Designing a minibinder against a DUF3848 protein

The target is a DUF3848 domain-containing protein from Bacillota, possibly a single domain of it. Its site is largely helical, with a hydrophobic middle bordered by acidic side chains.

Target sequence: MKISNYFAKEKMDDAVFVQTYIQRLSKLQESDIVWAKSNLDEDNEAVQSLLMEMVLSFYATDLVDMKDYEDYLTTAPLESMSLKELQARLIHLFHEDRVHPDSLIHNGIGNCELLKILKEMQKRMSH

Starting binder, 64 residues in three helices: SREERREKRAEAYSILPRIVEFRRRNPEMTNEDFLDLVYETMMDRGIPAEIVRKVLDRLRKFMR

Predicted complex (target, then binder):
Amino acid sequence: MKISNYFAKEKMDDAVFVQTYIQRLSKLQESDIVWAKSNLDEDNEAVQSLLMEMVLSFYATDLVDMKDYEDYLTTAPLESMSLKELQARLIHLFHEDRVHPDSLIHNGIGNCELLKILKEMQKRMSH
Amino acid sequence: SREERREKRAEAYSILPRIVEFRRRNPEMTNEDFLDLVYETMMDRGIPAEIVRKVLDRLRKFMR
């Protein structure tokens, strides 16, 4: 069965990614945020589906292509970060989940780090 | 157990980005080949079939 023309070459624009997921994350309910801070004994379809889609979409952008991104990681306030530093923080957030399972749920959603990072990135991209 | 199920679900979501990175390096891989790779990799890791099926269903919706 041939599906190449069905899903091939889905490139996602960096700015579209940022805007899309600011909107999607902003629509989460307070109960979703509370769940993301919990021991995660139960599933949350809204959050878990959103994060999977966001991961797949991120890897369809140019944002993921930062060589040596760790060199740009900083503890500075997000408001003072350059676009490259924000991009590195975003990559780190997705990569942290590989080492510490559920860290993307906890930090990205529960502590609102995804939304905060993306909003600052949008400001830099708007110039 | 509930704790074990949660751990297997977390493992499934930690594996997925690595498979996506592999596909990015192999752009001729079809969506069906990608879904097969996800299935095989997760089943080989002992992830329960109901979790793998849910991951695949979500992937198909996104890739439509």

The structures here are computed, and every effect on binding is a prediction drawn from them, not a measurement. Each candidate is compared with the parent, the best design up to that point.

When introduced into the starting binder, P17->I improves predicted binding. Both side chains sit in the first helix against target V55 and Y59, while binder R58 gains contacts with target E45 and Q48. Isoleucine probably suits this nonpolar patch while restoring the helical hydrogen bond that proline cannot donate. This candidate becomes the parent.

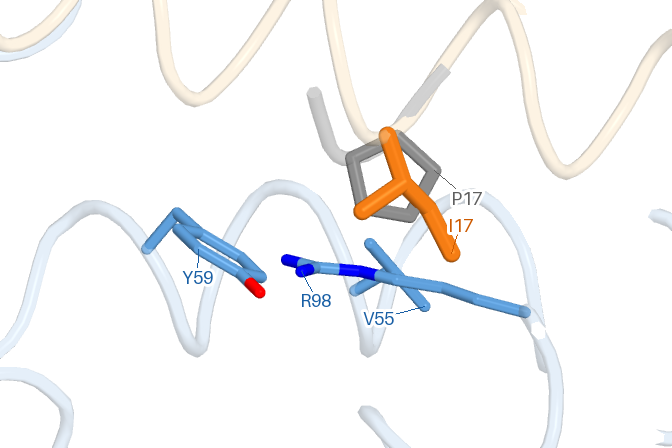
P17->I beside target V55, Y59 and R98, with old side chains gray, new ones orange and target residues blue. Each close-up shows one of several predicted models, with close polar atoms joined by dashes; some don't hold up in repeat predictions, and the text doesn't count them.

The sequence containing E28->A/R58->M/R64->K is predicted to bind much more loosely. Binder loop positions 28 and 64 have little contact either way. In the third helix, methionine keeps R58's contact with target M52 but loses its salt bridge to E45 and hydrogen bond to Q48. That is the likeliest cost, though it is not isolated.

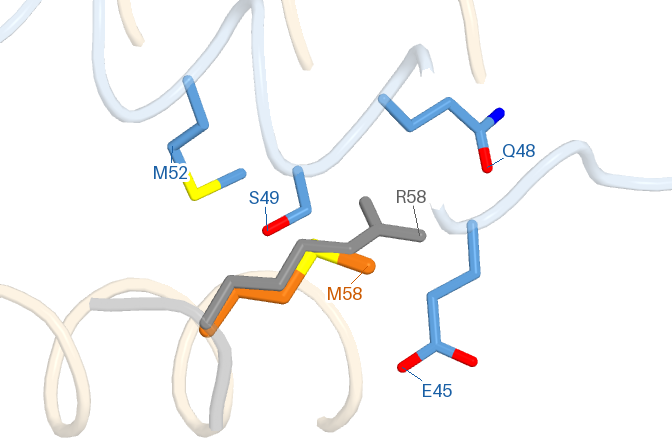
R58->M with target E45, Q48, S49 and M52.

Next to the parent, the R23->E/R24->H variant binds better in the model. Near the end of the first helix, H24 preserves the arginine's contacts with target Y59 and V64, and meets D65 with a hydrogen bond instead of a salt bridge. Position 23 gives up its packing against target Y6 and F7, while binder S14 gains a hydrogen bond to the backbone of target R98. Either replacement could be responsible, and both are carried forward.

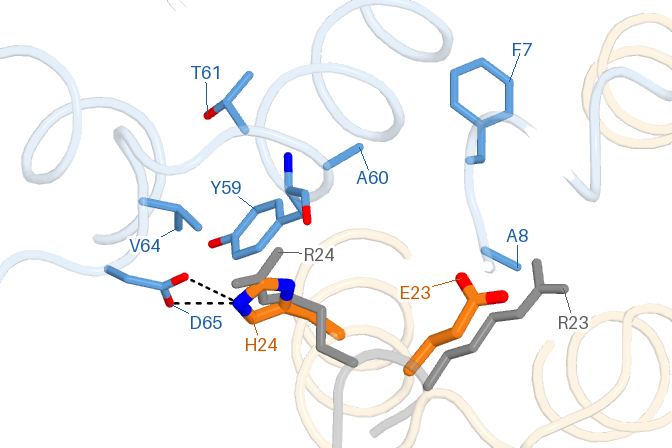
R23->E and R24->H near target F7, Y59, V64 and D65.

The A10->R/F62->I variant is expected to bind far less strongly. R10 forms a salt bridge with target D102 but loses alanine's contact with P101, and I62 adds contacts with target M52 and L56. The binder shifts, however, and its S14 loses hydrogen bonds to the target backbone. The new contacts may come at the expense of the overall fit.

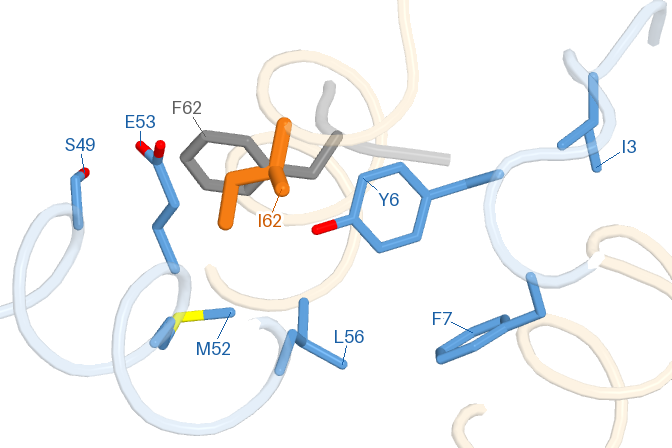
F62->I among target Y6, F7, M52, E53 and L56.

The L16->A/N31->E form is predicted to grip the target much less tightly. The parent's L16 rests on target M52, while its N31, in the second helix, only grazes target S4, N5 and A8. The candidate has no reliable modeled placement, so lost hydrophobic bulk at 16 is only a plausible explanation.

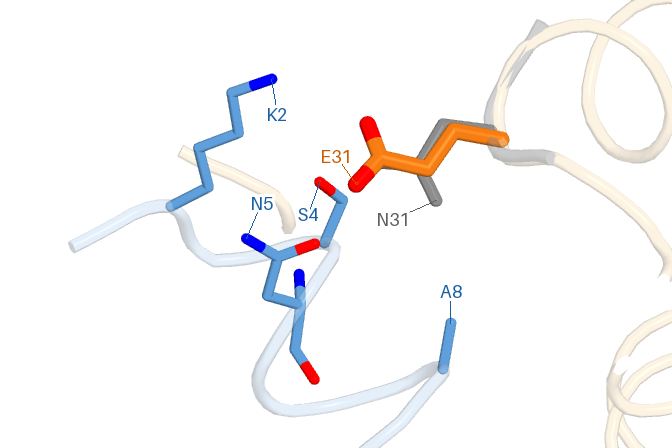
N31->E, overlaid on the parent's pose, near target K2, S4, N5 and A8.

Introducing M63->L has essentially no effect on predicted binding. Methionine at the end of the third helix just brushes target I3, and leucine finds no stable partner, consistent with a position contributing little here. The parent stays.

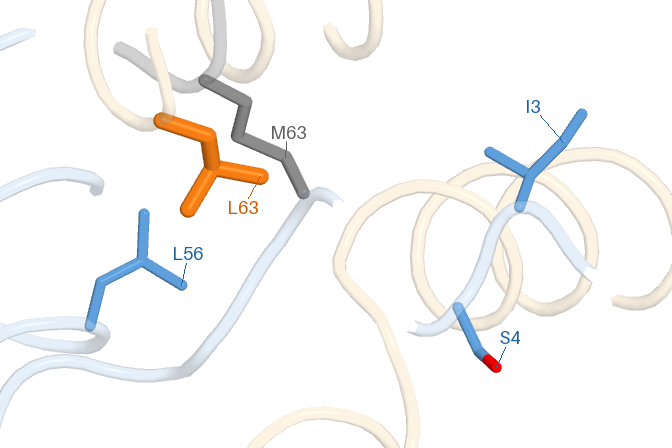
M63->L near target I3, S4 and L56.

The sequence containing R2->E/E3->R/R58->K binds much more loosely in the model. Reversing the charge at binder position 2 removes a salt bridge to target D41, while position 3 remains uninvolved. K58 still pairs with target E45 but misses D43 and Q48, which arginine's broader charged group reaches. Both losses weaken the pairing with the acidic border and may share the blame.

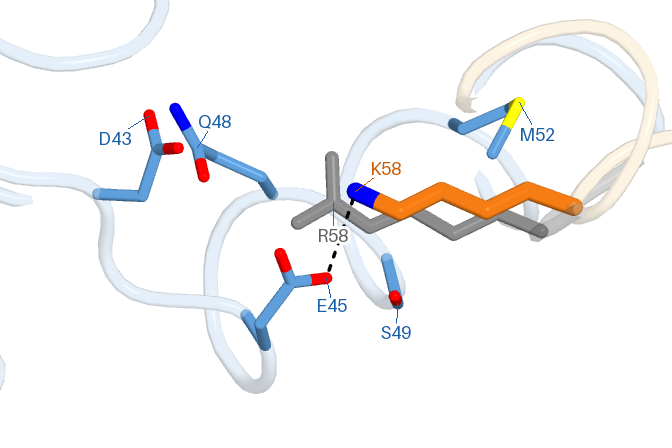
R58->K with target D43, E45, Q48 and M52.

Compared with the parent, the R2->G/V55->Q variant is predicted to bind worse. Glycine also gives up the salt bridge to target D41. In the third helix, glutamine retains valine's contact with target M52 but puts a polar group against a nonpolar one, and binder Y13 loses touch with that methionine. Either replacement could hurt.

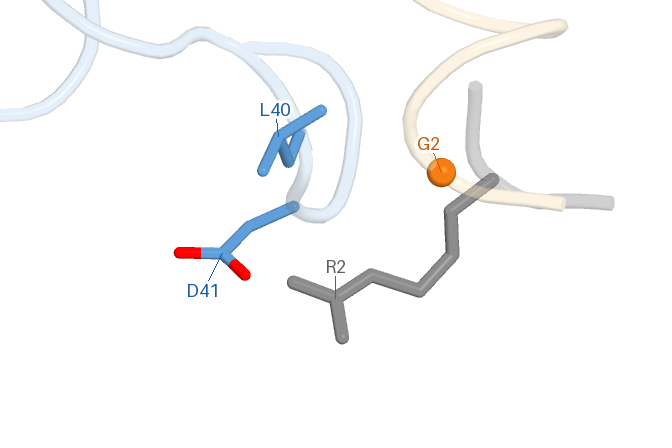
R2->G beside target L40 and D41.

The R64->Q variant is expected to bind about as strongly. The binder's terminal arginine hardly reaches target I3 and glutamine makes no lasting contact, so this charge appears dispensable. The replacement is not kept.

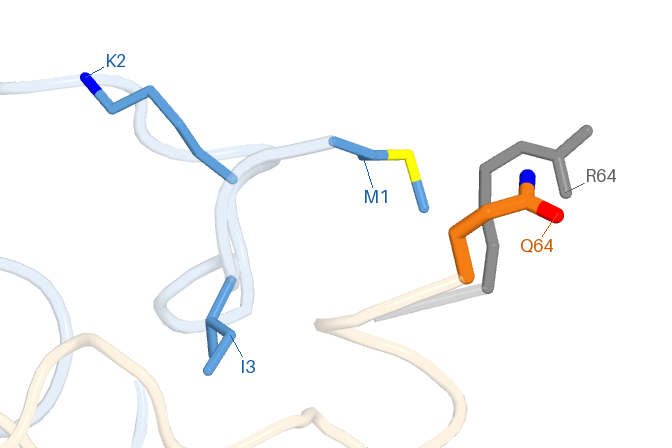
R64->Q near target M1, K2 and I3.

The E11->K/L16->F/L59->P form has a far weaker predicted grip. Binder position 11 stays peripheral, and F16 adds target L56 to its contact with M52. P59 loses that same target leucine, and the binder shifts. Proline inside the third helix probably distorts it, so this says little about phenylalanine alone.

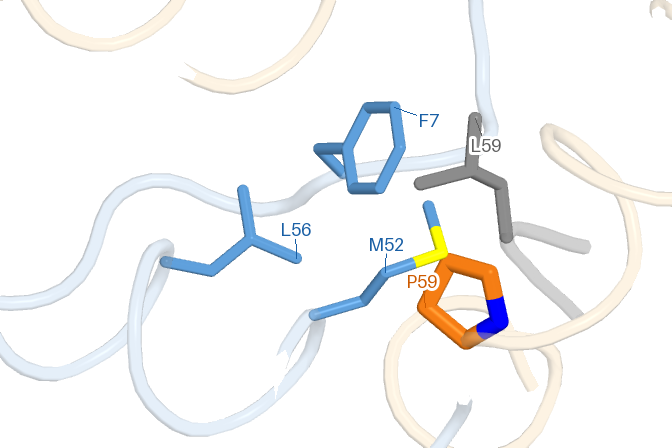
L59->P with target F7, M52 and L56.

Together, Y13->M/E23->G/M63->L greatly improve predicted binding. M13 keeps only target L51 from tyrosine's contacts with Q48, L51 and M52. G23 makes little contact itself, but L63 now meets target Y6, binder P27 settles against target F7 and A8, and binder M29 also reaches F7. Removing the side chain at 23 may let the target's N-terminal segment approach. M63->L was neutral alone, which points to the other replacements or to the combination. All three enter the new parent.

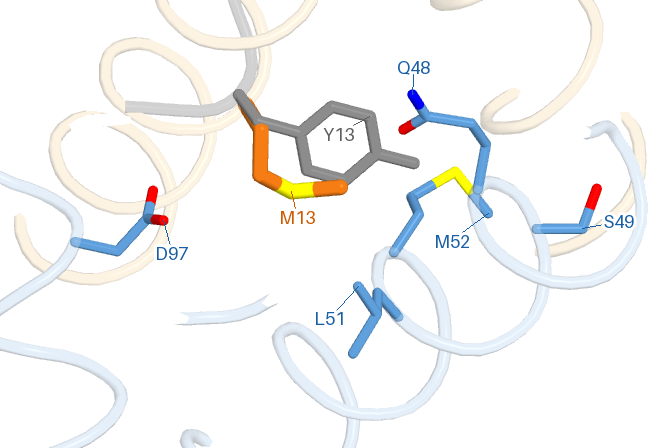
Y13->M with target Q48, L51 and M52.

The sequence containing L63->I is predicted to bind more loosely. Both isomers touch target Y6, but binder P27 loses its packing on target F7 and A8, and binder H24 leaves target V64. Branching nearer the backbone may fit this helix end less well and disturb the neighboring contacts.

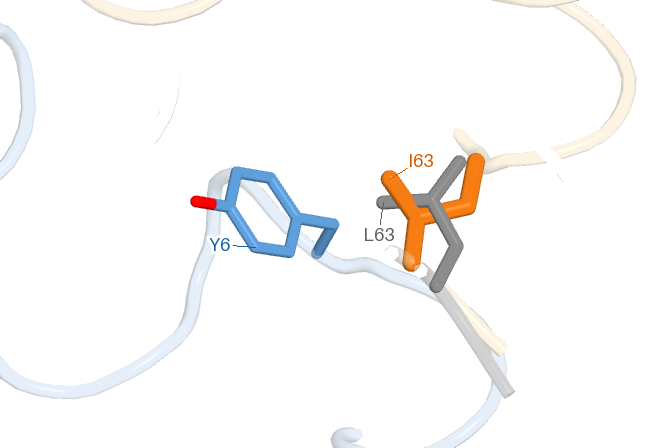
L63->I against target Y6.

Next to the parent, the V20->W/H24->Y variant binds far worse in the model. Tryptophan reaches target F7 but loses valine's contact with V55. Tyrosine gives up histidine's hydrogen bonds to target D65 and the Y59 backbone, and the pose moves. Two larger side chains a helical turn apart may be too much for this space.

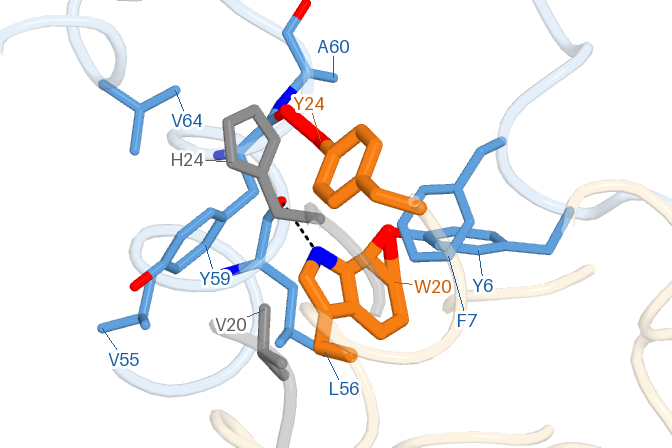
V20->W and H24->Y among target F7, V55, L56, Y59 and V64.

The R18->G/R64->Q variant is expected to bind much less strongly. Binder R18 lies against target R98 despite their like charges, and glycine removes that contact. Binder P27 and M29 also lose their packing on target F7. Since R64->Q was neutral in an earlier parent, suspicion falls on G18, which may also destabilize the first helix.

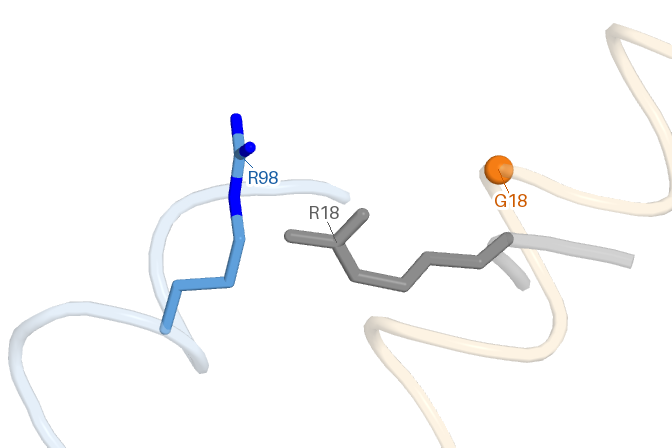
R18->G beside target R98.

The R18->I/R58->H/L63->E form grips far less tightly in the model. I18 makes only glancing contact with target H95 and R98. The shorter, mostly neutral H58 forms neither of arginine's salt bridges to target D43 and E45, and E63 sets a charge against target Y6. Each is a credible cost.

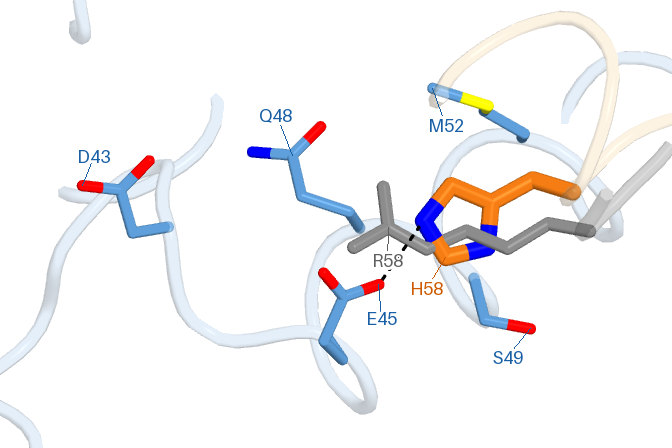
R58->H with target D43, E45, Q48, S49 and M52.

In this binder, R18->S/V20->F/P27->N sharply impair predicted binding. S18 scarcely reaches target R98, and F20 touches the same target residues as valine. N27 meets target Y6 but loses proline's packing on F7 and A8 and its backbone hydrogen bond to A8. The binder's loop may need proline's rigidity, though the effects cannot be separated.

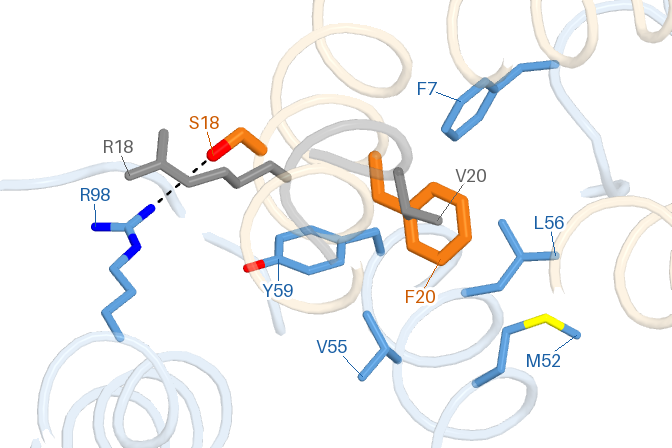
R18->S and V20->F near target V55, L56, Y59 and R98.

The sequence containing A10->L/I17->V is predicted to bind more loosely. Leucine fails to keep alanine's contacts with target P101 and D102, and binder R6 loses its salt bridge to D102. V17 retains target V55 but no longer reaches D97. One side chain may be too large and the other too small.

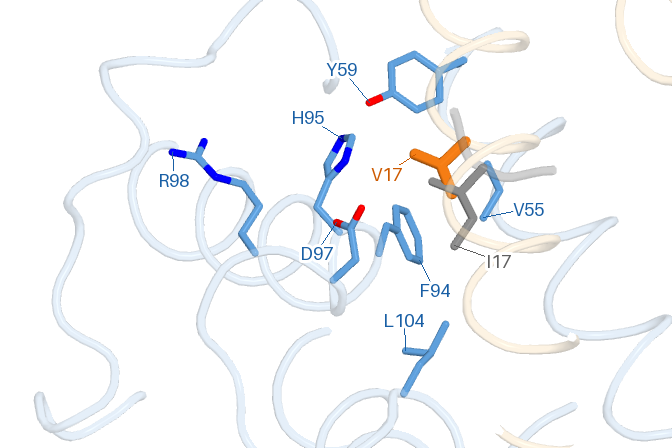
I17->V with target V55, Y59, D97 and R98.

The best design is the Y13->M/E23->G/M63->L candidate, which inherits I17 and H24 and is predicted to bind far better than the start, with a confidently modeled interface.

Final sequence: SREERREKRAEAMSILIRIVEFGHRNPEMTNEDFLDLVYETMMDRGIPAEIVRKVLDRLRKFLR

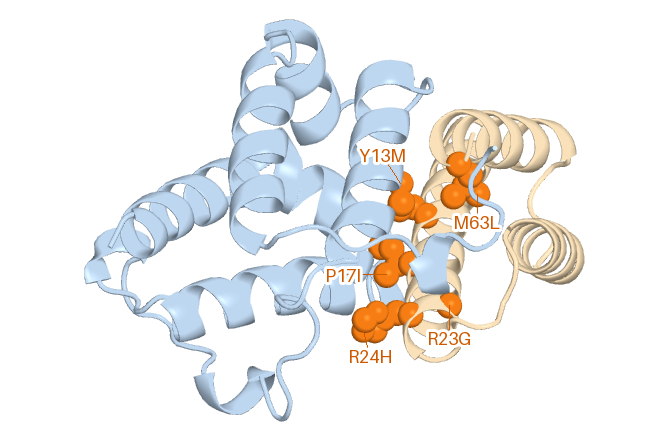
The final complex, with the target pale blue, the binder pale orange and side chains that differ from the start as orange spheres.

The predictions favor moderately sized hydrophobic side chains across target L51, M52, V55, L56 and Y59, supplied by binder M13, L16, I17, V20 and L59. They also favor binder P27, M29, F34, F62 and L63 around target Y6 and F7, with glycine nearby at 23. Single replacements support isoleucine over proline at 17 and, in the final design, leucine over isoleucine at 63; the other preferences rest on combined replacements or contacts alone.

At the borders, the models favor positive binder residues at 2, 9, 54 and especially arginine at 58, facing target D41, D43 and E45. Binder H24 supplies hydrogen bonds to target Y59 and D65, and binder R18 and E21 both meet target R98. Keep R18 despite the like charge, since every candidate replacing it fares much worse, though none changes it alone. The predictions argue against extra bulk at binder positions 10 and 20, trimming L16, and proline within the contacting helices.